# Mutations in a minibinder against an MmcQ/YjbR family DNA-binding protein

The target is an MmcQ/YjbR family DNA-binding protein from Actinomycetes.

Target sequence: MASPDDVRTVALGLPEVDEKPHFGMPAFRVADKGFASVTKDHRRLFLHLDVADIEAELVHGDCQRLTRGATLIGLDADLMALDAERLQRLLLAAWRHRAPKKVLGRYES

Starting binder sequence: GYDEVLSKLGIWFPDAEDPDFDGKEDLKDPEFQSLIREFIRIAREKGVSEDLIREVEYLQNRDFKALYKVLEKIVSLLQ

This is the structural model for those sequences.
């Protein structure tokens, strides 16, 4: 079962990530782009993901679409439902989705 | 409640410090505007000054990044 500290540890281990809380919520960005945040009640993890990753994760039946208005932007997941491997995989996928090409080039080369 | 409104508002501002993002389309979104109105209602209940509330009301359809800064200031005051 993942905690906000687990999210922080994994996210800050990724290249070019810093923490910039939004409205008191733990939130993480790569370069100036947010990719993950934890809700104020510390129960939900919001992840920005591309559509393919969202659809693949929804098959498990334990998370929800995250939308901004009419736009599908990511996933809303229950932190209590995430084990360490799933948390690491999803945070990496969110980071890849939001990372600038220059950052991705350094990471993947 | 207040924490839920803050969590939902956070969905709209992950790019607030991205220099290439200005948020003009986000300001027009009815869901966004509804969240700002709910934030204002709660802020009044919690005793936030009418000067700050008017600043939010002025910015909420004009300047996404300035709005973000005023909202964060209000949230900091309400801690």
């Amino acid at each position: 079962m993942a905690s906000p500290d687990d999210v922080r540890t994994v996210a800050l281990g990724l290249p070019e990530v810093d923490e910039k809380p939004h409205f008191g919520m733990p939130a993480f960005r790569v370069a100036d782009k947010g990719f993950a945040s934890v809700t104020k009640d510390h129960r939900r993890l919001f992840l920005h993901l591309d559509v393919a990753d969202i659809e693949a994760e929804l098959v498990h039946g334990d998370c929800q679409r995250l939308t901004r208005g009419a736009t599908l932007i990511g996933l809303d997941a229950d932190l209590m439902a995430l084990d360490a491997e799933r948390l690491q995989r999803l945070l990496l996928a969110a980071w890849r989705h939001r990372a600038p090409k220059k950052v991705l080039g350094r990471y993947e080369s | 409640g207040y924490d839920e409104v803050l969590s939902k508002l956070g969905i709209w501002f992950p790019d607030a410090e991205d220099p290439d993002f200005d948020g003009k389309e986000d300001l027009k979104d009815p869901e966004f505007q509804s969240l700002i109105r709910e934030f204002i209602r709660i802020a009044r209940e919690k005793g936030v000054s009418e000067d700050l509330i008017r600043e939010v009301e002025y910015l909420q359809n004009r300047d996404f990044k300035a709005l973000y800064k005023v909202l964060e200031k209000i949230v900091s005051l309400l801690q």

Nothing was tested in the laboratory, so all structures and effects on binding are computational predictions.

## S7D + I11Y + Y68W

Binder S7 rests on target T39, binder I11 on target F46, L66 and R68, and binder Y68 on target F23. The design scores below the parent sequence, here the starting binder. D7 hydrogen-bonds to the target K40 backbone and W68 stays on target F23, but Y11 leaves target R68 and binder E72 loses its hydrogen bond to the target F23 backbone. The larger rings may fit less well.

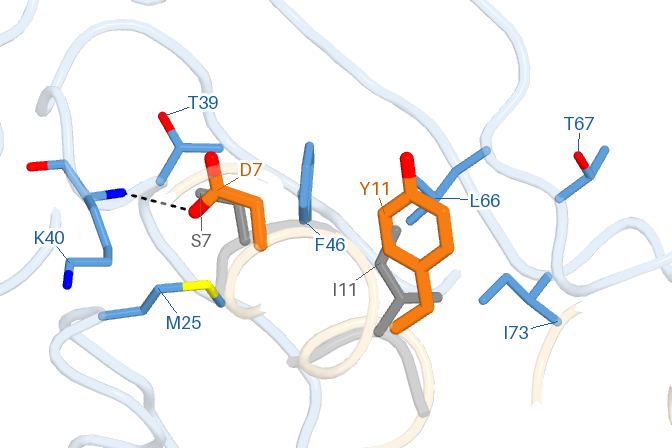
Binder I11Y and S7D near target T39, K40, F46 and L66, with old side chains gray, new ones orange and target residues blue. Dashes in these pictures mark polar contacts in a single prediction; the text counts only contacts that most of the models share.

## D3A + L9S + E31Y

Binder D3 contacts target K40, binder L9 lies against target F23, and binder E31 grazes target G69. The modelled interaction gets weaker, and no reliable pose emerges. A small polar serine plausibly covers the phenyl ring less well than leucine, although the other mutations may contribute.

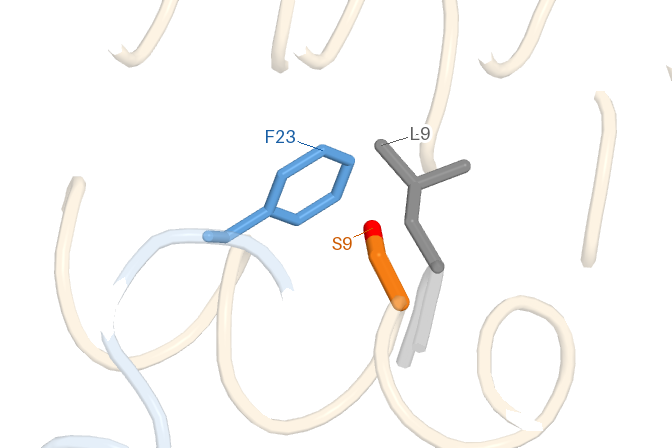
Binder L9S beside target F23.

## W12E + F13Q + E17Y

Binder W12 lies on target R68 and G69. Binder F13 touches target F23 and hydrogen-bonds through its backbone to target H22, while binder E17 forms salt bridges with target K20 and R29. This design scores far below the parent sequence and cannot be placed with confidence. Replacing neighbouring aromatics with polar residues probably removes important nonpolar surface.

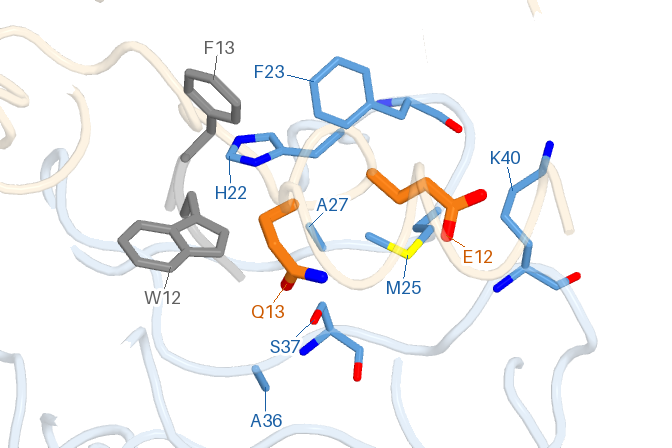
Binder F13Q and W12E laid onto the earlier design's pose, near target H22, F23 and M25.

## W12F + E17F

Binder W12, on target R68 and G69, and binder E17, paired with target K20 and R29, both become phenylalanine. The score is essentially unchanged, and the parent sequence stays. F12 keeps the same partners, and F17 lies against target K20 and R29 without salt bridges. A smaller ring at 12 and a neutral residue at 17 appear tolerable together.

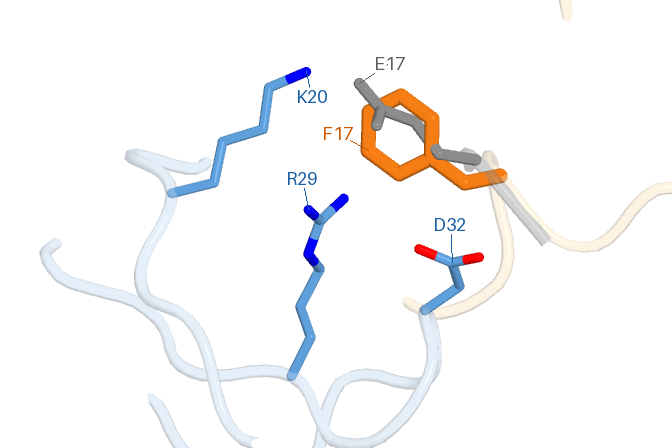
Binder E17F with target K20, R29 and D32.

## K8Q + E31D

Binder K8 has no persistent target contact, and binder E31, in the third helix, only brushes target G69. The modelled interaction gets much stronger, and this design becomes the parent sequence.

Q8 still has no steady partner, whereas D31 settles against target G69. In the first helix, binder S7 gains contact with target F46, the binder I11 backbone hydrogen-bonds to target R68, and binder D15 bonds to the target G34 backbone. The shorter acid may let the binder seat more closely, but its effect cannot be separated from that of removing the lysine charge.

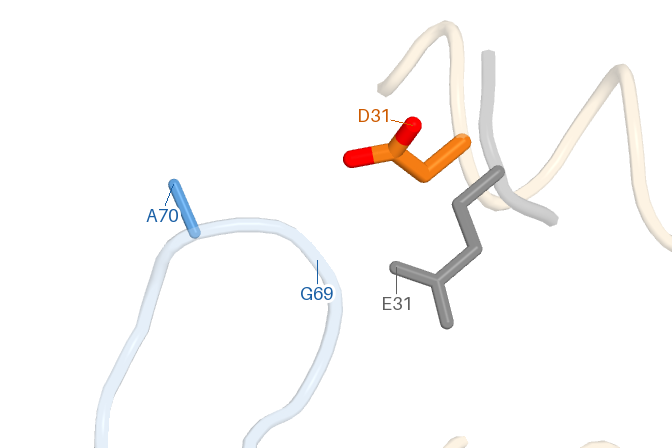
Binder E31D beside target G69 and A70.

## D31S + V75I

Binder D31 sits against target G69, and binder V75, in the fifth helix, against target F23. The result falls far below the parent sequence. S31 scarcely reaches target G69, I75 remains on target F23, and binder D18 loses its salt bridge to target K33. Either the looser G69 contact or extra bulk beside F23 could be responsible.

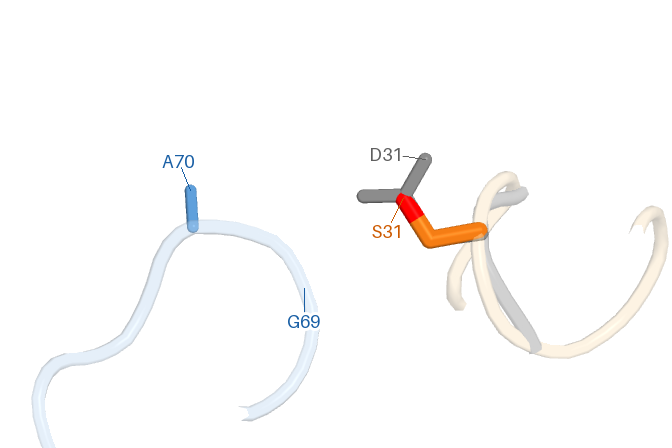
Binder D31S beside target G69 and A70.

## D15E + D31Q

Binder D15 bonds to the target G34 backbone and pairs with target R98, while binder D31 contacts target G69. The modelled interaction weakens sharply. E15 keeps the hydrogen bond but not the salt bridge, Q31 only skims target G69, and binder P14 loses its contacts with target G34 and H48. Position 15 keeps its charge, so side-chain length may matter there.

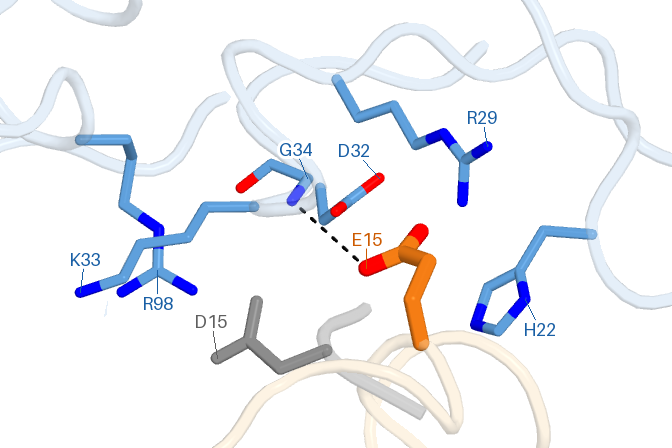
Binder D15E near target K33, G34 and R98.

## L6M + I11V

Binder L6 touches target F23. Binder I11 contacts target F46, L66 and R68, with a backbone hydrogen bond to the last. The design scores well below the parent sequence, by a large margin. M6 makes only glancing contact with target F23 and M25, and V11 no longer reaches target L66. Even these conservative mutations appear to loosen the hydrophobic packing.

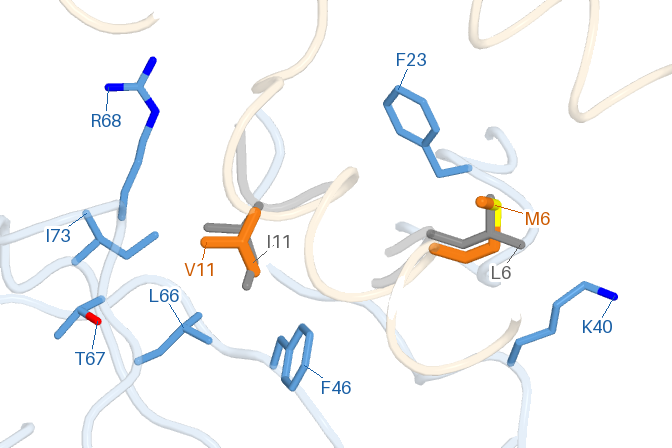
Binder I11V and L6M near target F23, F46, L66 and R68.

## L6Y + L9K + L71I

Binder L6, L9 and L71 all gather around target F23. With these mutations, the modelled interaction gets much weaker and the pose is uncertain. Introducing a charge while reshaping the neighbouring side chains likely disrupts the nonpolar pocket that receives this ring.

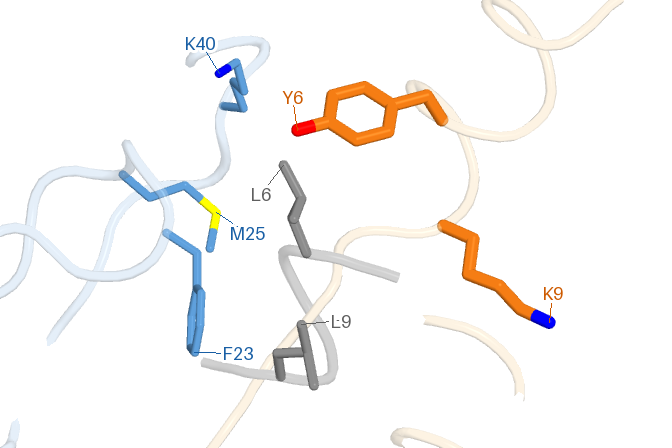
Binder L6Y and L9K laid onto the earlier design's pose, near target F23, M25 and K40.

## L9Y + F13N

Binder L9 and F13, a helical turn apart, both contact target F23. The pair scores far below the parent sequence, with no dependable pose. Tyrosine may be too large for position 9, and asparagine too small and polar for 13, though neither mutation is tested alone.

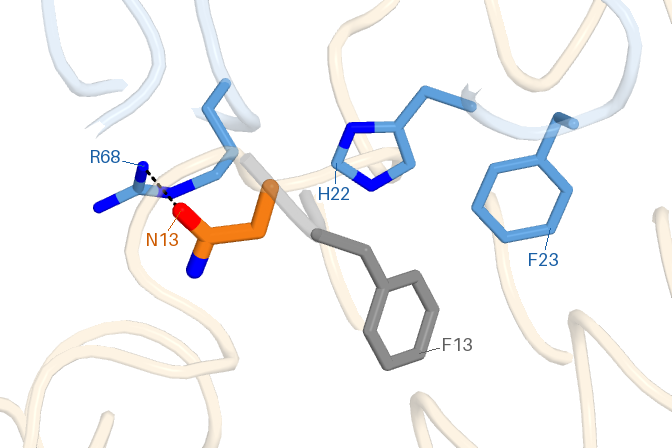
Binder F13N near target H22, F23 and R68.

## D3E + S7A + D18L

Binder D3 lightly touches target K40, and binder S7 contacts target F46. Binder D18, in a loop, lies against target D32 and pairs with target K33. The modelled interaction gets far weaker, and the binder's placement is unresolved. Leucine cannot form the K33 salt bridge, but whether that explains so large a drop is unclear.

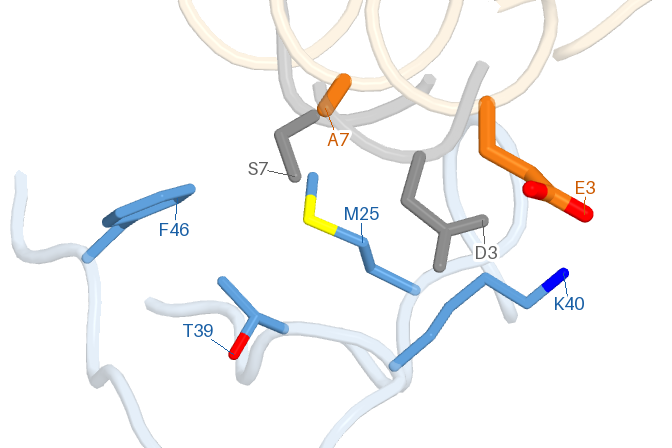
Binder S7A and D3E near target T39, K40 and F46.

## G10S + D20E

Binder G10 is marginally in contact with target F23, and binder D20 has no stable target partner. The design ranks below the parent sequence. S10 meets target M25, E20 stays unengaged, and binder D15 loses its bond to the target G34 backbone. A side chain at 10 may hinder the helix's close approach.

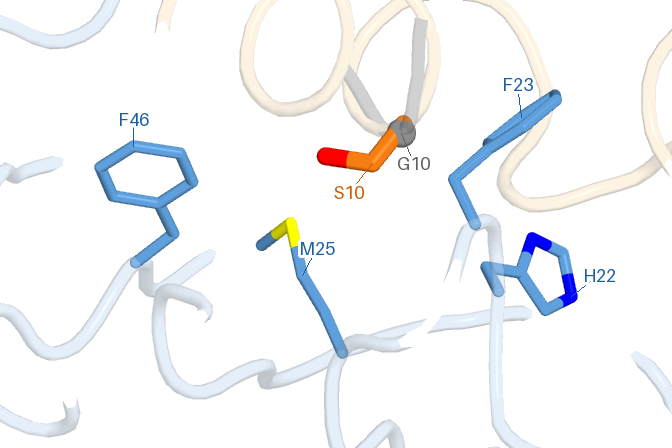
Binder G10S among target H22, F23, M25 and F46.

## I11W + D15E + V75I

Binder I11 contacts target F46, L66 and R68, binder D15 engages target G34 and R98, and binder V75 touches target F23. Together the mutations score far below the parent sequence.

W11 reaches target I73 but leaves R68, E15 loses both its hydrogen bond and its salt bridge, and I75 stays on target F23. Binder L6 and S7 lose contact with target F23 and F46, respectively, suggesting that the added bulk displaces the first helix.

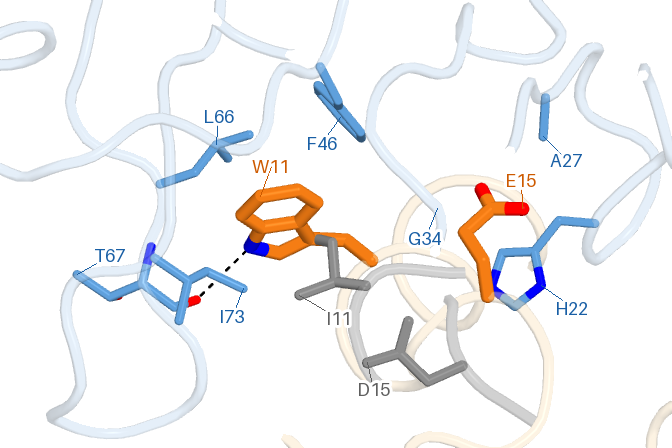
Binder I11W and D15E near target G34, F46, L66 and I73.

## S7A + D31E

Binder S7 rests on target F46 and binder D31 on target G69. The modelled interaction gets weaker. A7 preserves its contact, but E31 only grazes target G69, and binder E17 comes close to the like-charged target D32. This fits a preference for aspartate at 31 in this parent sequence, without excluding a cost from S7A.

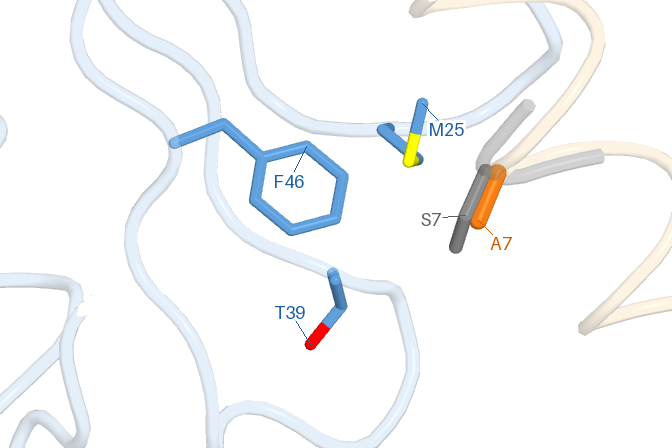
Binder S7A near target M25, T39 and F46.

## D3E + E72Q

Binder D3 brushes target K40. Binder E72 lies against target H22 and F23 and hydrogen-bonds to the F23 backbone. The score drops far below that of the parent sequence. E3 contacts target K40 more fully, and Q72 keeps its F23 contacts but leaves H22. Binder D15 also loses its bond to target G34. These modest shifts do not readily explain the size of the decline.

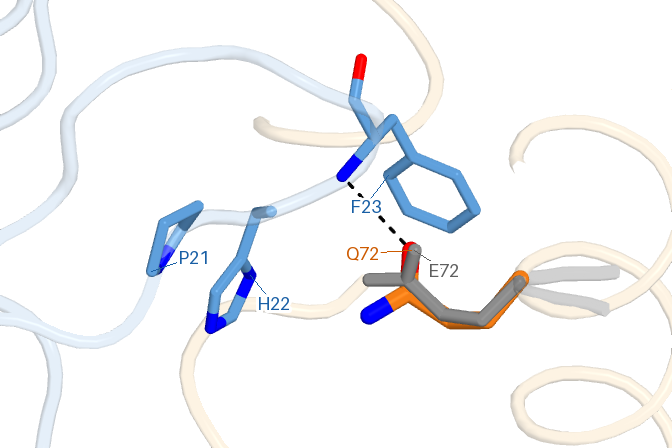
Binder E72Q beside target P21, H22 and F23.

## S7L + D18G

Binder S7 touches target F46, while binder D18 contacts target D32 and forms a salt bridge with target K33. This combination scores below the parent sequence. L7 stays on target F46, but G18 has no lasting contact, and binder E17 loses its salt bridge to target K20. Glycine may loosen the acidic loop, masking any benefit from leucine.

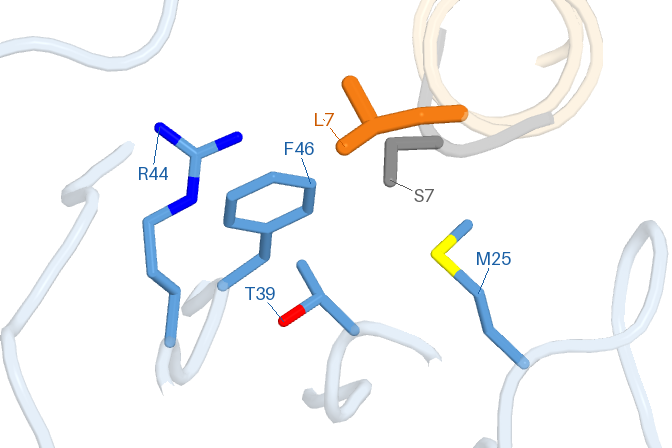
Binder S7L near target T39, R44 and F46.

## S7I + P14W + F21Y

Binder S7 contacts target F46, and binder F21 has no steady target partner. Binder P14 touches target H48 and R68 and makes a backbone-to-backbone hydrogen bond with target G34. The modelled interaction gets stronger, and this design becomes the parent sequence.

W14 spreads across the target's strands, touching G34, F35, A36, F46, L47, H48, L66 and I73. I7 spans target T39 and F46. Y21 lies against target R68 and hydrogen-bonds to it, and binder D15 gains a salt bridge to that arginine. Filling a largely nonpolar surface with tryptophan plausibly outweighs the lost bonds to target G34, but the gain belongs to the mutations jointly.

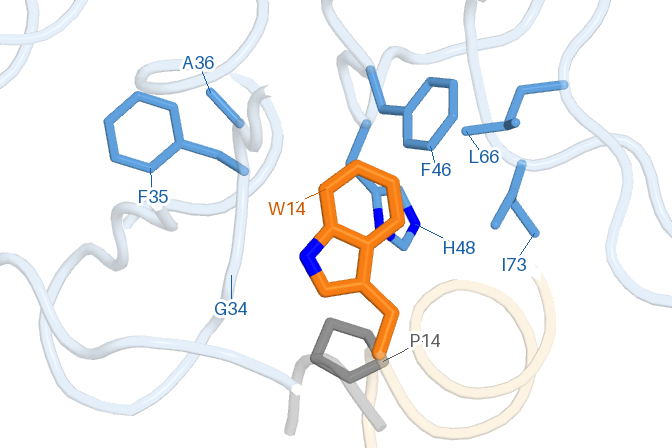
Binder P14W among target G34, F35, A36, F46, H48, L66 and I73.

## D31E + N61T + K69R

In the new parent sequence, binder D31, N61 and K69 all lack persistent target contacts. The design scores about level with it and is not carried forward. E31 skims target G69, while T61 and R69 remain unengaged. Length at 31 may matter less now that aspartate no longer rests on target G69.

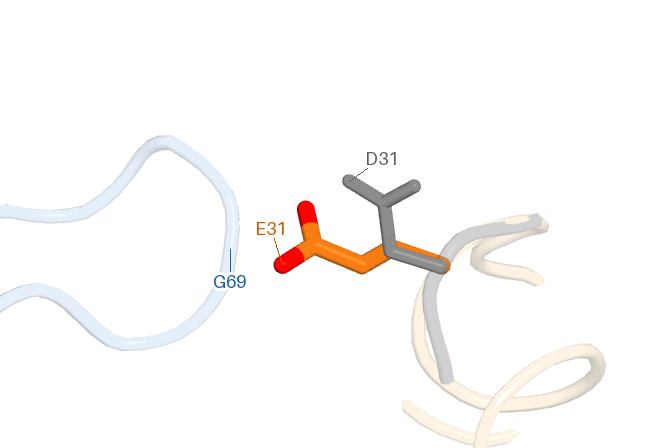
Binder D31E beside target G69.

## D29N + N61T

Binder D29 faintly touches target G69, and binder N61 has no steady partner. The modelled interaction hardly changes, so the parent sequence is retained. Neither new residue holds a target contact, and binder Y21 loses its hydrogen bond to target R68, suggesting that this bond is dispensable.

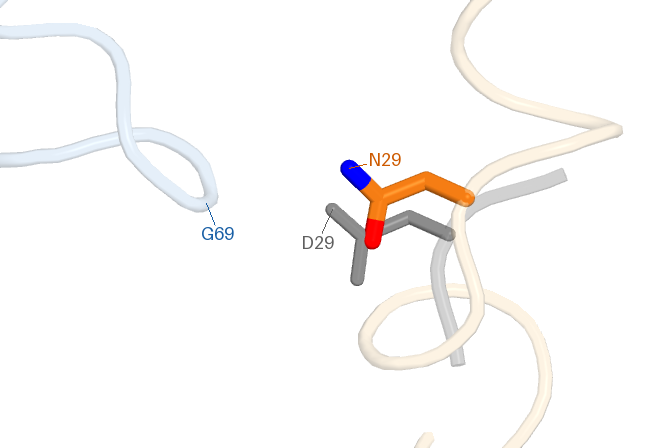
Binder D29N beside target G69.

## Final sequence and target preferences

The best design carries S7I + K8Q + P14W + F21Y + E31D. It scores far above the starting binder, and its interface is predicted with confidence.

Final binder sequence: GYDEVLIQLGIWFWDAEDPDYDGKEDLKDPDFQSLIREFIRIAREKGVSEDLIREVEYLQNRDFKALYKVLEKIVSLLQ

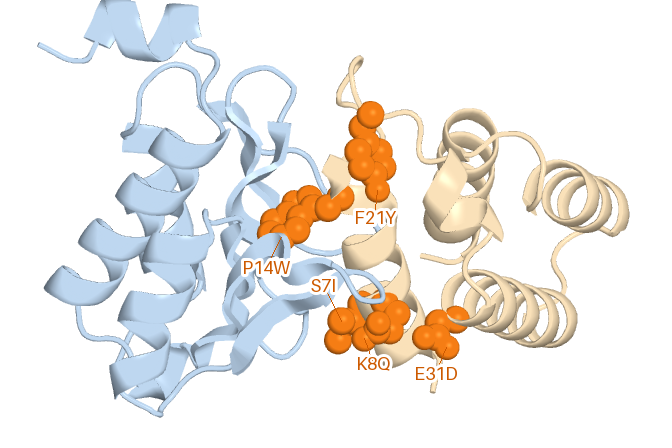
The final complex, with the target pale blue, the binder pale orange and side chains that differ from the start as orange spheres.

The predictions favor a closely fitted, mostly nonpolar pocket for target F23, formed by binder L9, F13, Y68, L71 and V75, with E72 bonding to the target backbone. On the target's strands around F46 and L66, they favor isoleucine at binder positions 7 and 11 and tryptophan at 14. Binder W12 and Y21 supply aromatic surfaces for target R68, and phenylalanine appears acceptable at 12.

Around these contacts, the predictions favor acids facing the target's basic residues: binder D15 with target R68 and R98, and binder D18 with target K33. Binder E17 pairs with target K20 and R29 but seems more replaceable. Glutamine at binder position 8 and aspartate at 31 together bring the largest predicted gain, although neither has a steady target contact in the final model.

The predictions argue against polar replacements at binder positions 9 and 13, serine at 10, resizing I11, lengthening D15 or V75, and removing the charge at 18 or 72. Each was tested alongside other mutations, so these cautions are inferences from combinations.